# Mutations in a nanobody directed at a DUF6455 domain-containing protein

The target is a DUF6455 domain-containing protein from Alphaproteobacteria.

Target sequence: MGLMKRLDERAGLMGRMMRTVGADDAMPSGMMLETAMRKAASRCLGCERPADCAHWLEAHEDGAAHAPDFCPNGDLFAAWTGQAKA

Starting nanobody (VHH) binder, numbered sequentially along the chain: EVQLVESGGGLVQPGGSLTLSCAASGFTSSFPYTAWYRQAPGKKRELVAAILLDEYTAYMDSVKGRFTISRDNAKNSVYLQMNSLRAEDTAVYYCARRDFRTGEYSSWGQGTLVTVSS

Computed backbone of the complex, before any changes:
Amino acid sequence: MGLMKRLDERAGLMGRMMRTVGADDAMPSGMMLETAMRKAASRCLGCERPADCAHWLEAHEDGAAHAPDFCPNGDLFAAWTGQAKA
Amino acid sequence: EVQLVESGGGLVQPGGSLTLSCAASGFTSSFPYTAWYRQAPGKKRELVAAILLDEYTAYMDSVKGRFTISRDNAKNSVYLQMNSLRAEDTAVYYCARRDFRTGEYSSWGQGTLVTVSS
Repeated sequence: MGLMKRLDERAGLMGRMMRTVGADDAMPSGMMLETAMRKAASRCLGCERPADCAHWLEAHEDGAAHAPDFCPNGDLFAAWTGQAKA
Repeated sequence: EVQLVESGGGLVQPGGSLTLSCAASGFTSSFPYTAWYRQAPGKKRELVAAILLDEYTAYMDSVKGRFTISRDNAKNSVYLQMNSLRAEDTAVYYCARRDFRTGEYSSWGQGTLVTVSS
């Protein structure tokens, strides 16, 4: 997969994940959000499981309390939503 | 509610250069994904270059080494520097942005025409 397709795919998947777990409504604002999103994009670009991510998202179109265990941004999103994993 | 406006298109000779601009207004953030697409008459729209945040860039093979995508967060703008232009680069160029909150393309510009002709 070329880098351009990877950038496009990962920008799409990251946003869908944030919406699915409710992080899009719970994220901070300002410089804190900017710093966190740089790190989140880096983690998502390095993730080796984009197909599993897409399948999980299709299975959870109604929402989910937590991102899947393989998501490198799961802890970040949980911190924003206040939903620590059991 | 981000609005995108492309500019900088025009008529240029082969080997020439143009800089395209994509200016954003409304609510914006400093970390969006922005892409340049182009569409020549009778052809499908194709992804030319992309930038994620201000540090991850990528290009289609036929433009690598000739085109450079960049962004200026203070101006809420993304640029496409096009050098060594060829007739095959003739197209309407569009910028588009993915919303990081939904992952969907939420904004497209109206396009700017680039014509490379003797």

All structures and binding changes described here are computational predictions, not measurements.

## 1. R98E

Mutant: R98E; predicted classification: strongly affinity-reducing. In the starting design, which is the first baseline, binder R98 in CDR3 forms a salt bridge with target D8, hydrogen-bonds to its backbone and rests against target A11 and G12. The mutant cannot be placed reliably on the target. Glutamate presumably turns an attraction to D8 into repulsion, and the baseline keeps arginine.

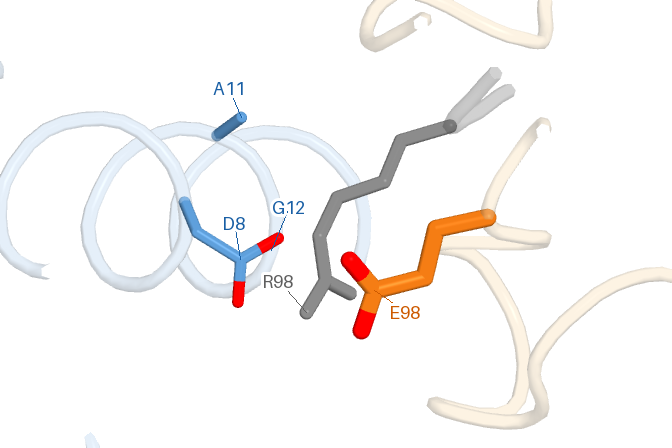
R98E with target D8, A11 and G12; in close-ups, the old side chain is gray, the new one orange and target residues blue. Dashes in these pictures mark polar contacts in a single prediction; the text goes by what most predictions agree on, which may be fewer bonds.

## 2. F31I

After F31I, the predicted affinity for the target is about the same. Binder F31 in CDR1 lies against target L33, E34 and M37, whereas isoleucine makes no lasting contact. Binder L52 meanwhile reaches target A41. Either the aromatic packing contributes little or the new contact offsets its loss. The mutation is not carried forward.

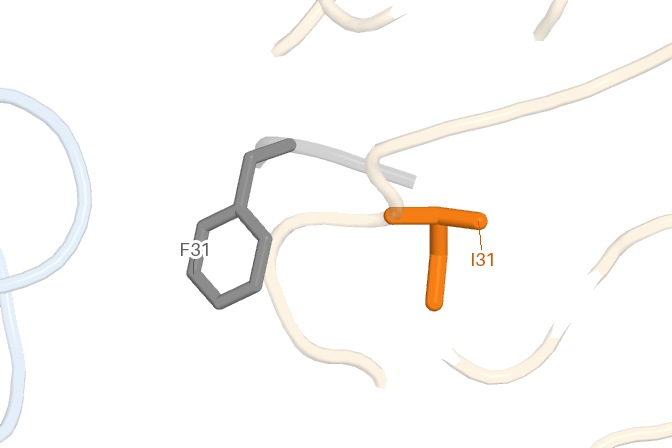
F31I, with the old binder laid onto the new pose and no target residue near enough to draw.

## 3. F100T

Checked in silico, F100T looks like neither a gain nor a loss. Binder F100 in CDR3 only grazes target G15, M18 and M37. Threonine sits against target G15, and its backbone hydrogen-bonds to that of target R16. Binder F31 and R98 gain packing, but binder R101 and T102 lose target D24 and R19, respectively. These shifts may cancel, and the baseline stands.

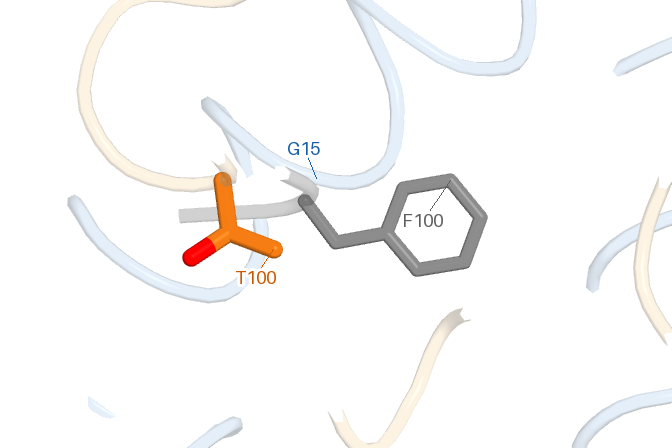
F100T with target G15, the old binder laid onto the new pose.

## 4. F31Y

The F31Y mutant is classified as affinity-neutral in the prediction. Tyrosine preserves the CDR1 contact with target M37 but gives up target L33 and E34. Together with F31I, this suggests that the interface depends little on the packing at binder position 31. Phenylalanine stays.

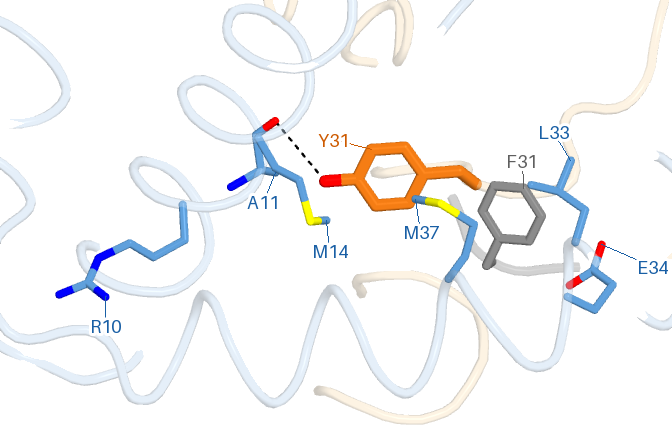
F31Y with target R10, A11, M14, L33, E34 and M37.

## 5. Y59F

After Y59F, the computed affinity is essentially unchanged. This CDR2 side chain only brushes target M4, with or without its hydroxyl, so the group removed appears to have little role at the interface. The baseline keeps tyrosine.

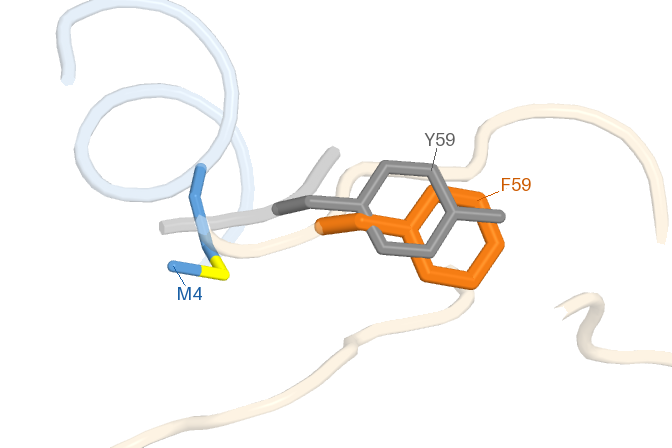
Y59F with target M4.

## 6. A50I

In silico, A50I looks like a downgrade. The small binder A50 in CDR2 scarcely reaches target M4 and L7, and isoleucine packs against both. Although binder E55 also gains packing with target R38, binder Y33 and L52 lose target L7, and binder T102 loses target R19. The branched side chain may crowd out neighbours that already fit around L7. Alanine is retained.

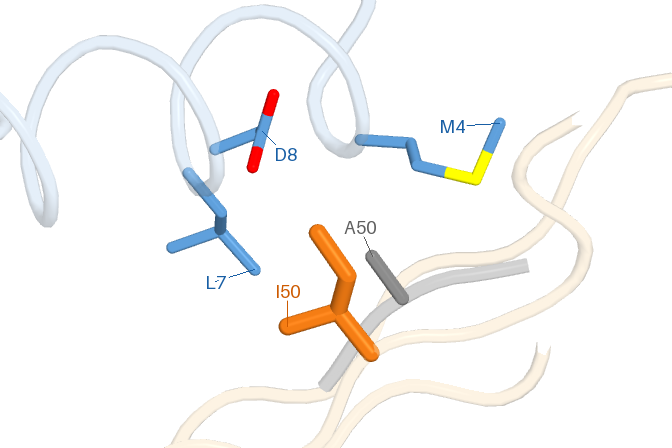
A50I with target M4, L7 and D8.

## 7. Y105H

Mutant: Y105H; predicted classification: affinity-reducing. Binder Y105 in CDR3 hydrogen-bonds to target D8, while the shorter histidine makes only marginal contact with it. Added packing between binder R98 and D8 does not appear to compensate. The result suggests that this aspartate needs a donor long enough to reach it, and the baseline is unchanged.

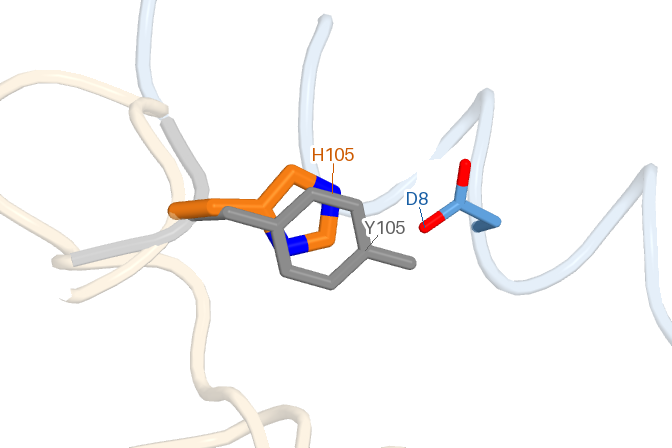
Y105H with target D8.

## 8. T57I

After T57I, the modelled affinity remains about level with the baseline. Threonine and isoleucine at this CDR2 position both sit at the fringe of target L3 and L7. Binder L52 loses target L7 and binder D54 loses its salt bridge to target R38, and the contacts do not explain why this costs so little. The mutation is not kept.

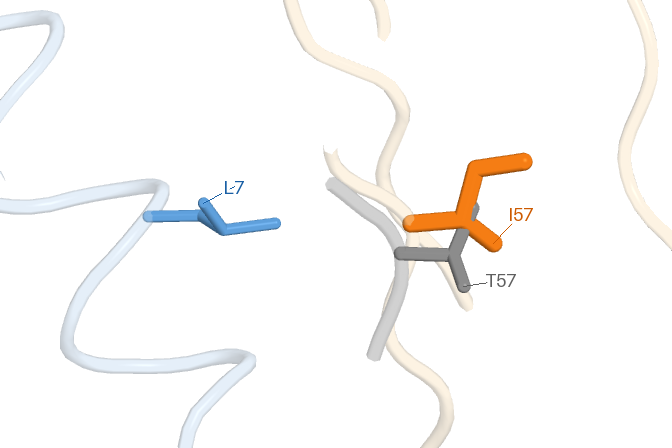
T57I with target L7.

## 9. L52D+Y56N

Evaluated computationally, L52D+Y56N looks like a major downgrade. In the baseline CDR2, L52 contacts target L7, and Y56 covers target L7, S42 and L45. No dependable binding arrangement emerges for the mutant. Short charged or polar side chains probably suit this leucine-rich surface poorly, although the effects of the two mutations cannot be separated. Neither is carried forward.

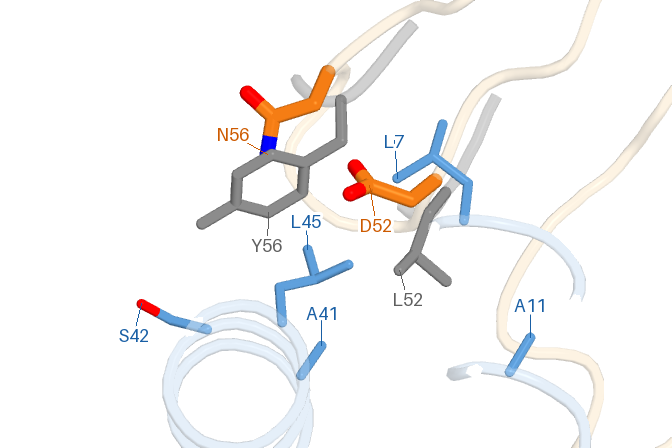
L52D+Y56N laid onto the earlier design's pose, with target L7, A11, A41, S42 and L45.

## 10. L53Y

The prediction classifies L53Y as affinity-neutral. Binder L53 in CDR2 leans on target R38, and the larger tyrosine extends to target E34 and M37 as well. Binder F31 loses M37 at the same time, so the ring may largely redistribute existing packing. Leucine stays.

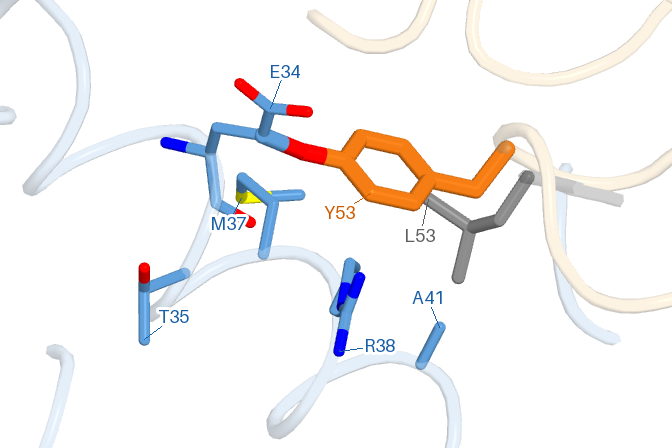
L53Y with target E34, T35, M37, R38 and A41.

## 11. P32Y

After P32Y, the predicted affinity for the target is higher. Neither proline nor tyrosine at this CDR1 position holds a consistent contact with the target in this comparison, so the contacts do not explain the gain. One possibility is that removing proline's backbone constraint lets the loop settle differently. The P32Y mutant becomes the baseline.

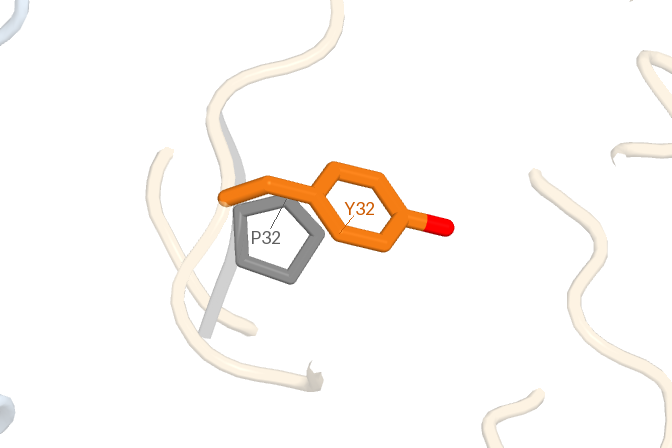
P32Y, with no target residue near enough to draw.

## 12. G103P+S106Y

Checked in silico, G103P+S106Y looks like an upgrade. In CDR3, binder G103 only skims target A11, G12, G15 and R16, whereas proline packs against target G15, M18 and D24. Binder S106 has no regular partner on the target, whereas tyrosine hydrogen-bonds to target D8. Binder L53 and F100 also gain packing with target M37, and binder E104 forms a salt bridge with target R19.

In exchange, binder E55 loses its salt bridge to target R38, and binder R98 and Y105 lose hydrogen bonds to target D8. Proline may stiffen the loop while adding nonpolar surface, and Y106 appears to take over from Y105, but neither mutation can be credited alone. Both join P32Y in the baseline.

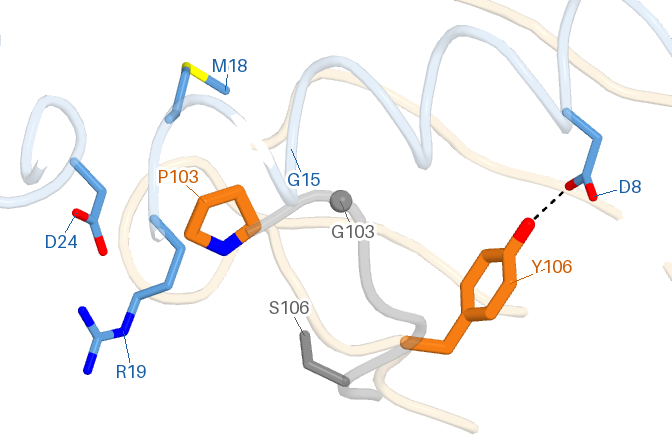
G103P+S106Y with target D8, G15, M18, R19 and D24, the old binder laid onto the new pose.

## 13. L53E

Mutant: L53E; predicted classification: strongly affinity-reducing. Binder L53 now packs against target M37 and R38, while glutamate makes only glancing contact with these and target A41. Binder E55 gains packing with R38, and binder R98 loses target A11. Despite the nearby target arginine, the new glutamate forms no salt bridge. Since tyrosine is tolerated on the earlier baseline, this position appears to need nonpolar bulk more than a complementary charge. Leucine is retained.

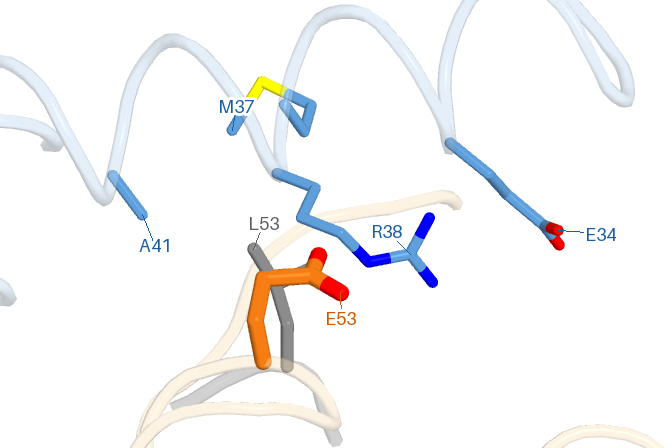
L53E with target E34, M37, R38 and A41.

## 14. F100Y

After F100Y, the computed affinity is higher. In the current baseline, binder F100 lies against target M27, L33 and M37, and tyrosine preserves this packing. The new interaction is in CDR1, where binder Y32 gains a hydrogen bond to the backbone of target G15. The benefit may therefore be indirect, arising from a small adjustment between the loops. F100Y is added to the baseline.

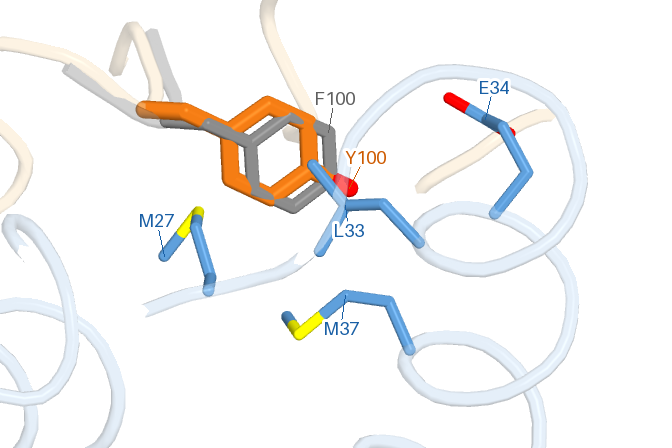
F100Y with target M27, L33, E34 and M37.

## 15. Y32Q

In silico, Y32Q looks like a severe downgrade. By this stage, binder Y32 hydrogen-bonds to the backbone of target A11 and G15 and packs against target A11, M14 and M18. Glutamine sustains none of these contacts. Binder Y56 shifts from target L7 toward target R38, A41 and S42, binder Y33 loses its hydrogen bond to target D8, and binder R71 loses its salt bridge to target E34. A flexible amide apparently cannot replace a ring that both packs and positions a donor. Tyrosine stays.

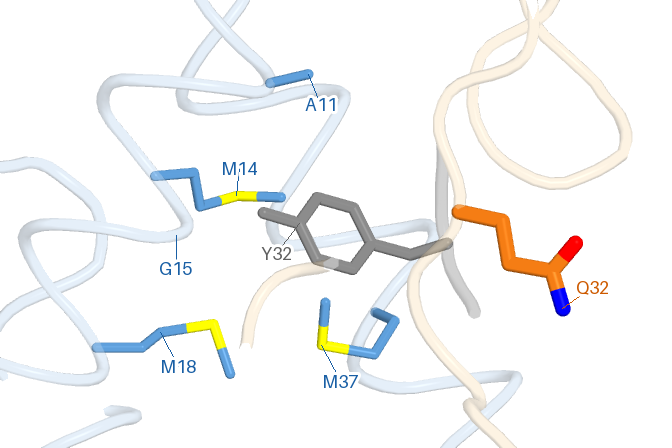
Y32Q with target A11, M14, G15, M18 and M37.

## 16. T57V

The T57V mutant is predicted to be affinity-neutral. Valine exchanges the threonine hydroxyl for a methyl group and remains just within reach of target L3 and L7. As with T57I, added hydrophobicity seems to offer nothing at this peripheral CDR2 position. The baseline stands.

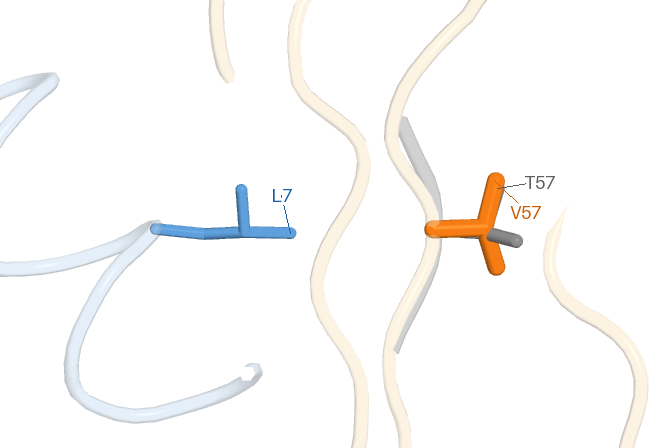
T57V with target L7.

## 17. Y32F+R98G

After Y32F+R98G, the predicted affinity is much lower. Phenylalanine at binder position 32 still contacts target A11 and M14 and trades target M18 for M37, but it lacks the hydroxyl that bonds to the target backbone. Glycine removes the packing of binder R98 against target A11 and G12. Binder P103 also loses target M18 and D24, and binder E104 loses target R16, while binder Y56 gains target S42. Missing hydrogen bonds and a looser CDR3 could both contribute, in unknown proportion. Neither mutation is kept.

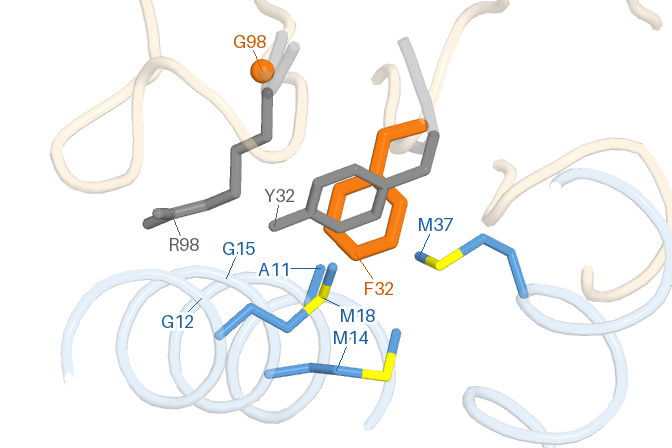
Y32F+R98G with target A11, G12, M14, G15, M18 and M37.

## 18. L52V

Checked in silico, L52V looks like a downgrade. Binder L52 in CDR2 spans target L7, A41 and L45, whereas the shorter valine reaches only L7. Binder E55, Y56 and A58 gain packing with target R38, S42 and L7, respectively, apparently without making up the difference. Leucine's length probably matters for bridging this hydrophobic patch, and the baseline keeps it.

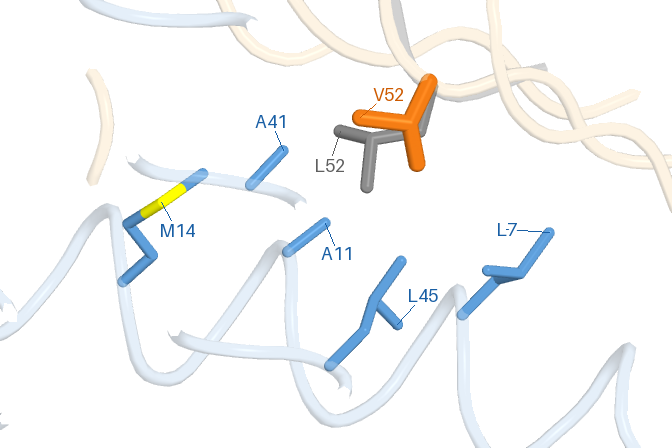
L52V with target L7, A11, M14, A41 and L45.

## Final design and target preferences

The best design overall is P32Y+F100Y+G103P+S106Y. Its predicted binding is far better than that of the starting nanobody, and its interface is modelled with confidence.

Final sequence: EVQLVESGGGLVQPGGSLTLSCAASGFTSSFYYTAWYRQAPGKKRELVAAILLDEYTAYMDSVKGRFTISRDNAKNSVYLQMNSLRAEDTAVYYCARRDYRTPEYYSWGQGTLVTVSS

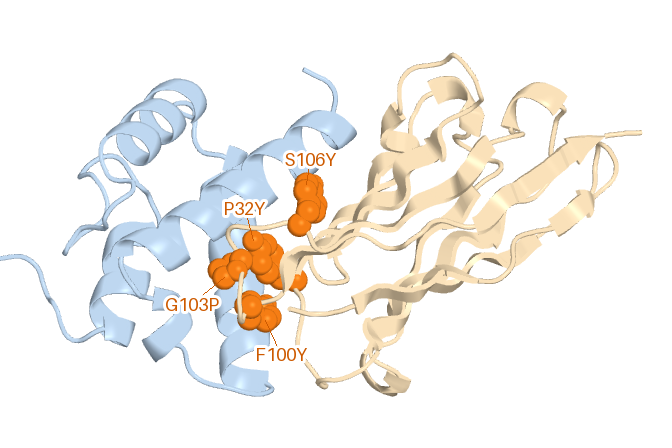
The whole final complex, with the target pale blue, the binder pale orange and the side chains that differ from the start as orange spheres.

The predictions favor a binder that covers this largely helical site with nonpolar and aromatic side chains, supported by well-placed polar groups. Tyrosine suits binder position 32, where it packs against target A11, M14 and M18 and hydrogen-bonds to the helix backbone. In CDR3, the favored residues are tyrosine at 100, against target M27, L33 and M37, and arginine at 98, against target A11 and G12. Proline at 103 and tyrosine at 106 are favored as a pair. In CDR2, L52 and Y56 cover target L7 and L45, and position 53 calls for a bulky, uncharged side chain beside target M37 and R38.

Around this packing, target D8 accepts hydrogen bonds from binder Y33 and Y106, and binder D54, R71 and E104 form salt bridges with target R38, E34 and R19, respectively. Binder positions 31, 57 and 59 tolerate the substitutions tried but gain nothing from them.

The predictions disfavor glutamate at binder positions 53 and 98, the polar pair L52D+Y56N, and the added bulk of isoleucine at 50. They also argue against side chains that give up reach, packing or hydrogen bonds at engaged positions, as in L52V, Y32Q, Y32F+R98G and, on the starting design, Y105H.